Researcher: A phenylalanine on a glutamate-rich helix stands out in this target, a zinc finger DksA/TraR C4-type domain-containing protein from Bdellovibrionota.

The target sequence is: MSVMNKHFDNDFIVQQKNRLLEMRREVMNKIHAQDKEDIAVPPEEMIEEGDIAQTFLNQELSFELRERELRRLREIDAALAKIDDGTYGICEETDEPISRKRLEKMPWTRLSIQAAEQEERDGRQYVGNQRAG

The starting minibinder, 93 residues long, is: SEERERITRLLEAIAAELPRVEDPMLRRRIAPRRDTAAWVVRNIKGLSARLLLQIRRFLQLMLRAARQQIAESAARRRRRARSGGRGGRRARR

Folding the sequences together gives this model.
Amino acid sequence: MSVMNKHFDNDFIVQQKNRLLEMRREVMNKIHAQDKEDIAVPPEEMIEEGDIAQTFLNQELSFELRERELRRLREIDAALAKIDDGTYGICEETDEPISRKRLEKMPWTRLSIQAAEQEERDGRQYVGNQRAG
Amino acid sequence: SEERERITRLLEAIAAELPRVEDPMLRRRIAPRRDTAAWVVRNIKGLSARLLLQIRRFLQLMLRAARQQIAESAARRRRRARSGGRGGRRARR
Repeated sequence: MSVMNKHFDNDFIVQQKNRLLEMRREVMNKIHAQDKEDIAVPPEEMIEEGDIAQTFLNQELSFELRERELRRLREIDAALAKIDDGTYGICEETDEPISRKRLEKMPWTRLSIQAAEQEERDGRQYVGNQRAG
Repeated sequence: SEERERITRLLEAIAAELPRVEDPMLRRRIAPRRDTAAWVVRNIKGLSARLLLQIRRFLQLMLRAARQQIAESAARRRRRARSGGRGGRRARR
């Protein structure tokens, strides 16, 4: 009984791996395009002397898309690593399989929809592919 | 490079300060972004100097926000200790 959890057949895992690789390519292309644009960088005195709360909020709003792309890349790579070690599709909080429907919609997810909603209600720290945050 | 080294030190400083931040909303804003930045710098090669500077500035803001909250909490404790510490501690308990 050395067989790992086999909640999903090999055809599905190959499908999801191919989708994750394609999504990875698309995210990398966006990051490279953004990297070559003239992007405003807040001056050091704004960092050191300005209203930190307001400046932090303004920077969050200004760079949200870039942060989202970088965060998505991390989530994709974590899911690919799980495919390599045989744990893809298992909810990190409950150790039960994530629904196929959810994995088809969000190939990079680490939590069942119920576990993700519970984590949000509890106010627990969210950290990409980490269980508690 | 010097920018990557500066970023690494900022990531370490944020990780050290984050548990001391008492405001859970601030921790929730900082932790996932610190983790993403750490992953990006470790795993994505060829980032421009401008993008690395943007990452560094954002991390500088995170660290200063964390330290400001920690200092406010510490100042509150010191005021409480001065005003009530002598009375509370010396007045029998």

What does I30->F, in the binder's second helix, do?

Modeller: Its predicted effect is neutral, so the start remains the current lead. All structures and outcomes here are computed, not measured. The start has no reliable placement on the target. The new aromatic ring rests against target F56, but that brings no overall advantage.

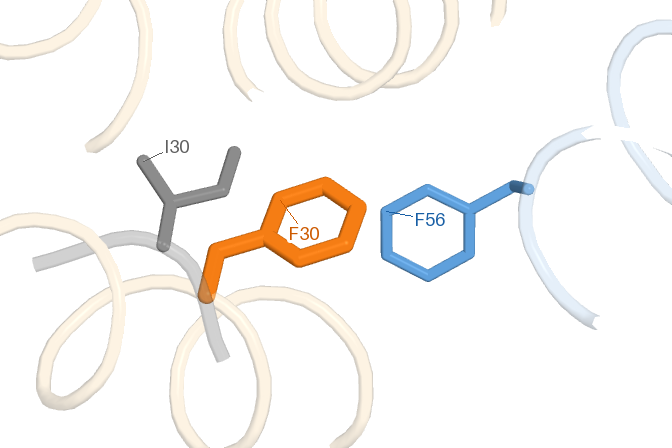
I30->F beside target F56, with the old side chain gray, the new one orange and target residues blue. Only one of the repeated predictions is pictured each time, with dashes for its possible hydrogen bonds; the discussion ignores those that don't recur across predictions.

Researcher: And L26->I, earlier in that helix?

Modeller: It performs about the same in silico and is left behind. The side chain stays hydrophobic, with its branch moved, and finds no consistent target partner.

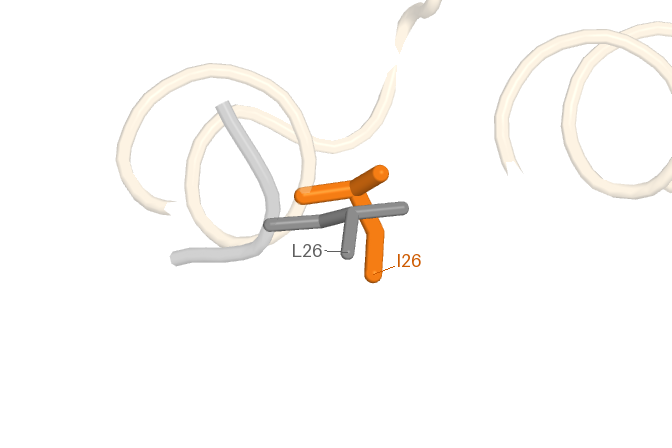
L26->I, with the old binder overlaid on the new pose and no target residue near enough to draw.

Researcher: What about I30->Y?

Modeller: It underperforms the start in silico. Tyrosine differs from phenylalanine only by a hydroxyl, but this variant's placement is uncertain, so contacts cannot explain the difference.

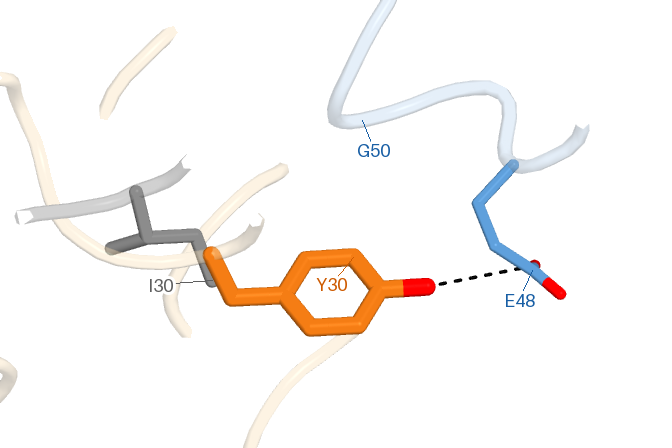
I30->Y near target E48 and G50, with the old binder overlaid on the new pose.

Researcher: How does D35->N, also in the second helix, fare?

Modeller: Predicted binding is essentially unchanged, and the start stays. Removing the negative charge leaves the binding arrangement unresolved.

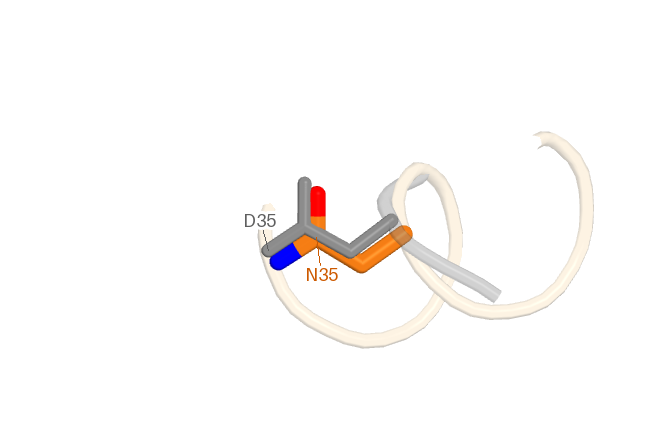
D35->N, with the old binder overlaid on the new pose and no target residue within drawing range.

Researcher: And I44->D, in the loop after that helix?

Modeller: The predicted effect is negative. A carboxylate may suit this position less than a hydrophobic group, though neither design docks reliably enough to show why.

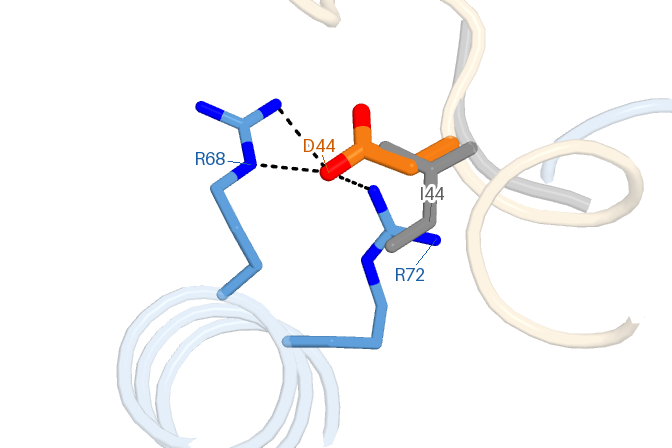
I44->D near target R68 and R72, with the old binder overlaid on the new pose.

Researcher: What of T36->W/W39->F/L51->N, across the second and third helices?

Modeller: This variant is a poorer predicted binder than the start. It adds bulk at position 36, shrinks the aromatic group at 39 and makes 51 polar. Its placement remains uncertain, and no single change can be blamed.

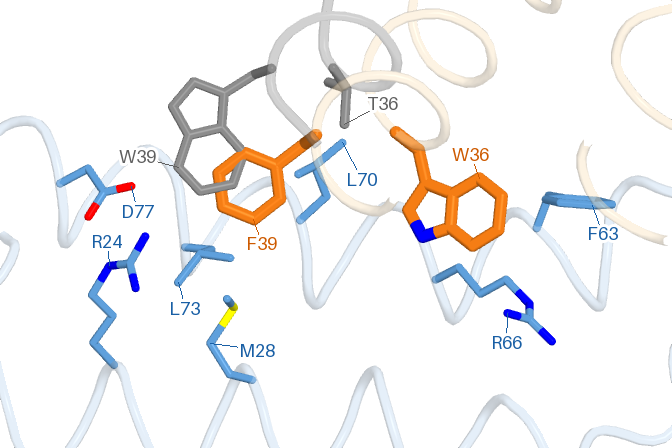
W39->F and T36->W, with target residues including M28, L70, L73 and D77.

Researcher: What of R33->F/L51->Y/Q54->E, in the same helices?

Modeller: It outperforms the start in silico and becomes the current lead. A defined interface now appears. Binder F33 lies against target F63 and E67, and binder Y51 against target I31 and L70. Binder E54 touches target I39, hydrogen-bonds to the backbone of target A40 and forms a salt bridge with target R66. Rings covering hydrophobic surface and a complementary charge plausibly help, but the credit belongs to the three changes together.

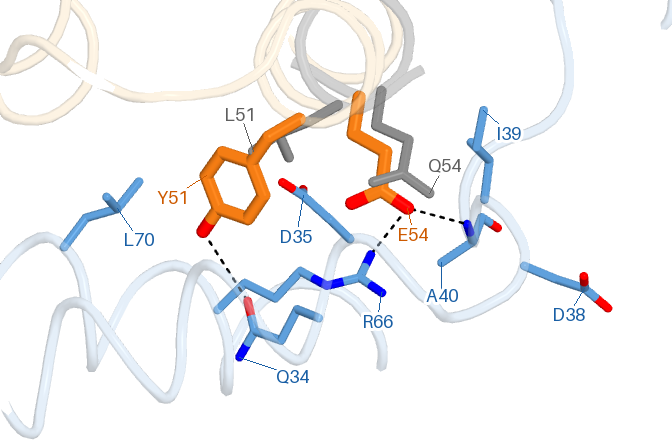
Q54->E and L51->Y, with target residues including I39, A40, R66 and L70.

Researcher: From there, what does F33->R/L53->F/L61->F do?

Modeller: Its predicted effect is negative. In the current lead, binder F33 meets target F63 and E67, while on the third helix L53 grazes target I39 and L61 sits against target T55 and F56. The variant has no dependable placement. Losing the ring at 33 or crowding the other positions could be responsible.

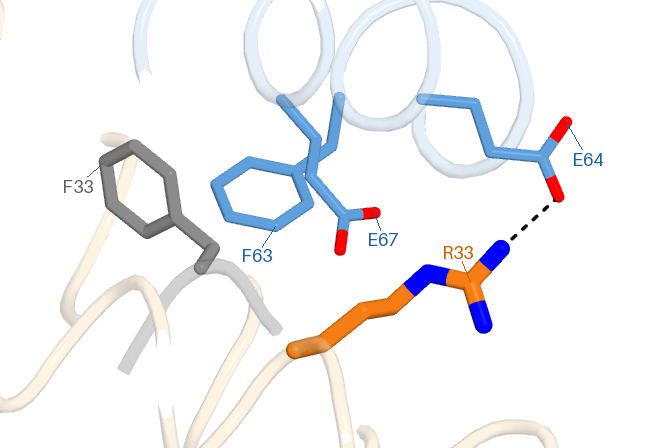
F33->R, with target F63, E64 and E67.

Researcher: And R64->F, further along the third helix?

Modeller: It underperforms in silico. Binder R64 hydrogen-bonds to the backbone of target E44 and I47 and leans on target I52. Phenylalanine cannot donate those bonds, which may be why the docking becomes uncertain.

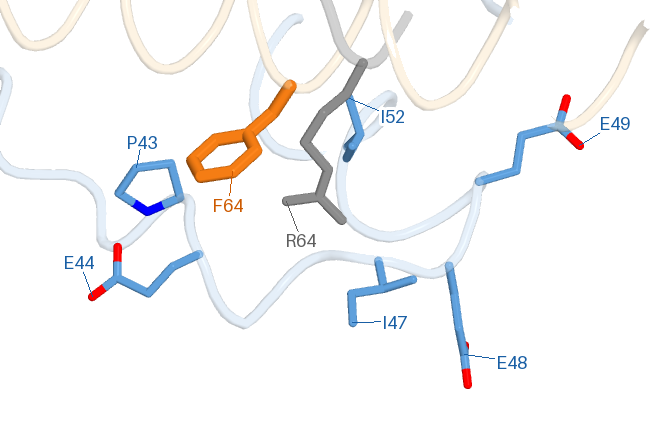
R64->F, with target residues including E44, I47, E49 and I52.

Researcher: How about R28->Q/P32->N/E54->R?

Modeller: That is a far poorer predicted binder, with no settled placement. On the binder's second helix, R28 only brushes target Y126, and P32 target E67. Binder E54 pairs with target R66, so arginine there would replace attraction with repulsion. That is a plausible cause, although the variant does not isolate it.

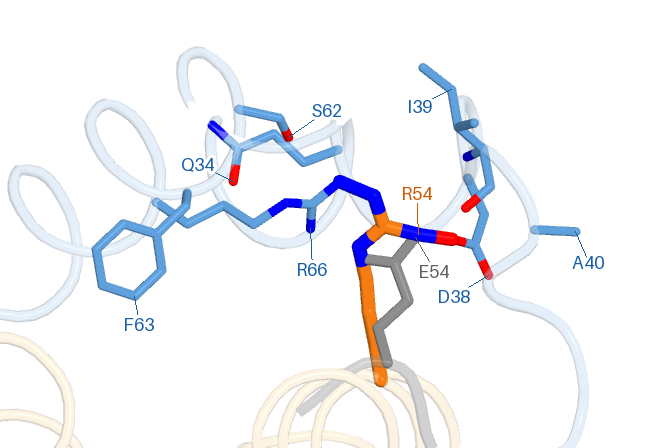
E54->R, with target residues including I39, A40 and R66.

Researcher: What happens with R56->P, in the third helix?

Modeller: The predicted effect is strongly negative. Binder R56 has no persistent target contact, yet the defined interface disappears. Proline lacks the backbone hydrogen a helix needs, so it probably distorts the helix that presents binder Y51, E54 and R64.

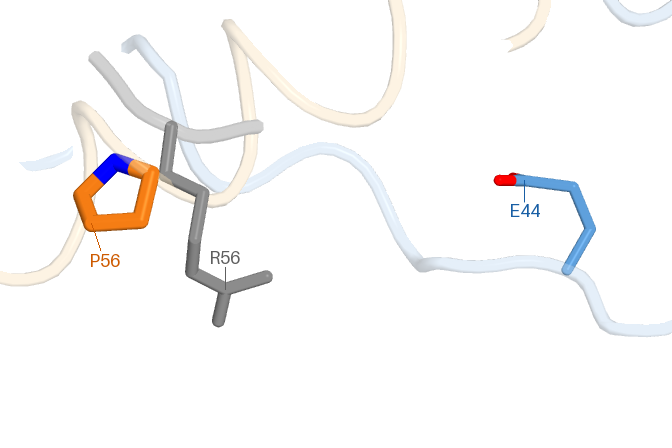
R56->P, with target E44.

Researcher: And I44->V, back in the loop?

Modeller: It is a better predicted binder and becomes the current lead. Valine is one carbon smaller and touches target L73, as isoleucine does. Elsewhere, binder R29, R50 and F58 lose contact with target F56, I39 and V41, respectively, so the contacts do not explain the gain.

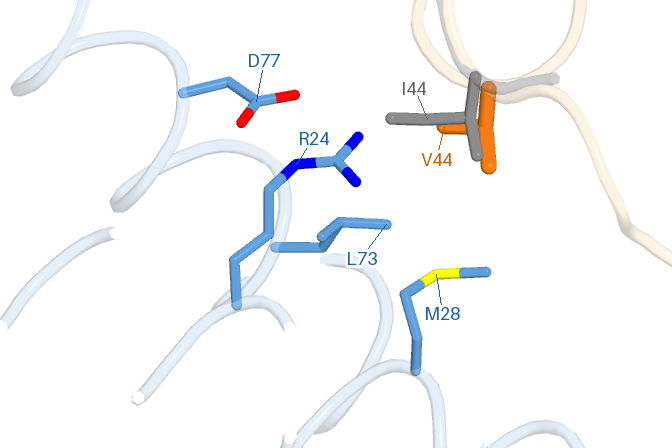
I44->V, with target R24, M28, L73 and D77.

Researcher: What about S48->H, in the same loop?

Modeller: It underperforms by a wide margin in silico. Binder S48 hydrogen-bonds to target D35, whereas the histidine variant cannot be placed reliably. The larger ring may be unable to fit where the small hydroxyl makes its bond.

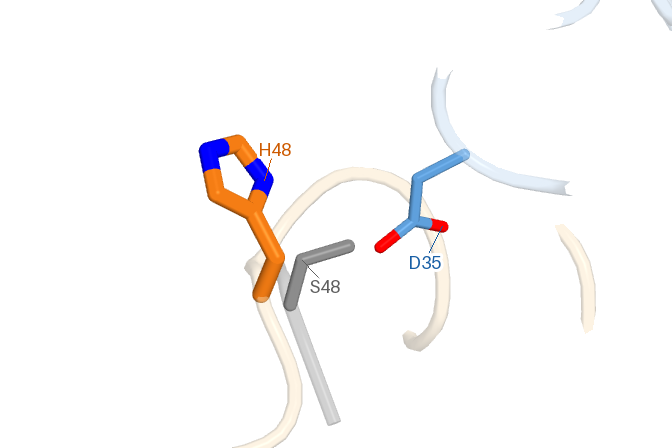
S48->H near target D35, with the variant overlaid on the earlier design's pose.

Researcher: How does V40->A, in the second helix, fare?

Modeller: The predicted effect is strongly positive, making this the current lead. Alanine keeps valine's contact with target L70. Binder R29 and I30 gain contact with target F56, and binder P32 with target E67, while binder F58 loses target F56, Q59 and E60. The smaller side chain may let the second helix settle more snugly against the target.

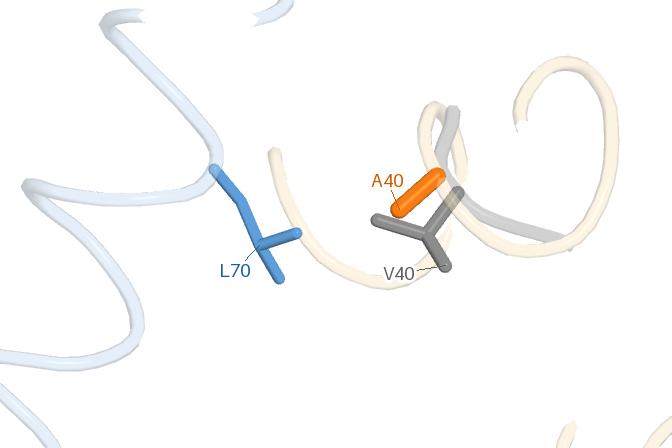
V40->A, with target L70.

Researcher: And Y51->K, in the third helix?

Modeller: This variant is a much poorer predicted binder. Tyrosine rests against target I31, R66 and L70, whereas lysine hydrogen-bonds to target Q34. Among other shifts, binder R50 trades its contacts with target Q34 for a bond to the backbone of target D35, and binder P32 leaves target E67. The new bonds apparently cannot replace the ring's packing, and a positive charge near target R66 may add to the cost.

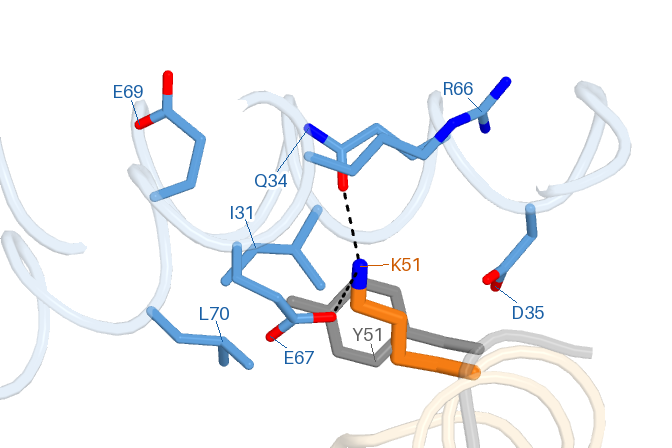
Y51->K, with target residues including I31, Q34, R66 and L70.

Researcher: What does R29->K, in the second helix, do?

Modeller: It is level with the current lead in silico, so arginine stays. Both side chains touch target F56 and E60 and form a salt bridge with the latter. Lysine also reaches target F63 and pairs with target E64, without a net benefit. Either positive residue seems to serve.

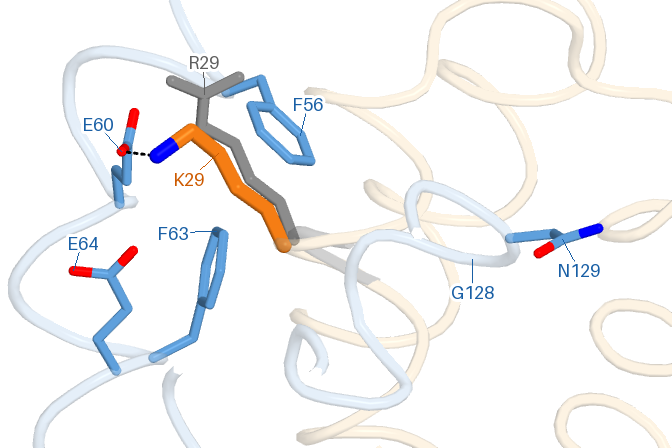
R29->K, with target residues including F56, E60, F63 and E64.

Researcher: Which design is best overall?

Modeller: The one carrying R33->F/V40->A/I44->V/L51->Y/Q54->E. It is a far better predicted binder than the start, with a confidently modelled interface.

Its sequence is: SEERERITRLLEAIAAELPRVEDPMLRRRIAPFRDTAAWAVRNVKGLSARYLLEIRRFLQLMLRAARQQIAESAARRRRRARSGGRGGRRARR

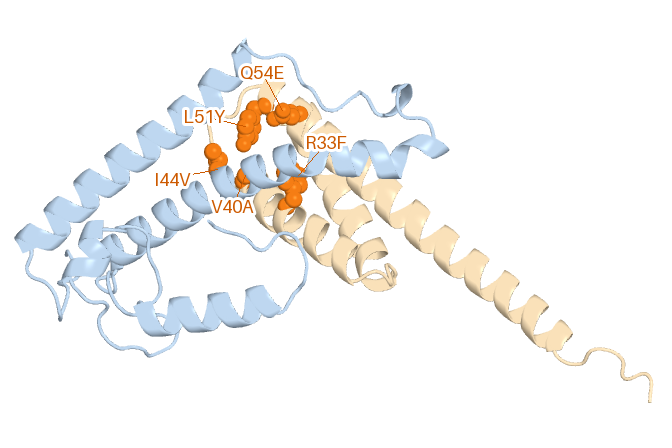
The final complex, with the target pale blue, the binder pale orange and side chains that differ from the start as orange spheres.

Researcher: So what does this target want from a binder?

Modeller: The predictions favor two helices covering its hydrophobic surface. Binder F33 and Y51 supply aromatic rings for target F63 and for target I31 and L70, respectively, though only position 51 has a change made alone to support it. Binder L26, I30 and L61 gather around target F56. Small side chains are favored in and near the binder's loop: alanine at 40 against target L70, valine at 44 against target M28 and L73, and serine at 48 bonding to target D35.

Around that core, the predictions favor matched polar groups: an acid at binder position 54 for target R66, a positive residue at 29 for target E60, and arginine at 64 for the target's loop backbone and E49. They argue against lysine at 51, histidine at 48, phenylalanine at 64 and proline within the third helix, even at a position with no target contact. Less certainly, they also disfavor aspartate at 44, tyrosine at 30 and arginine at 33 or 54.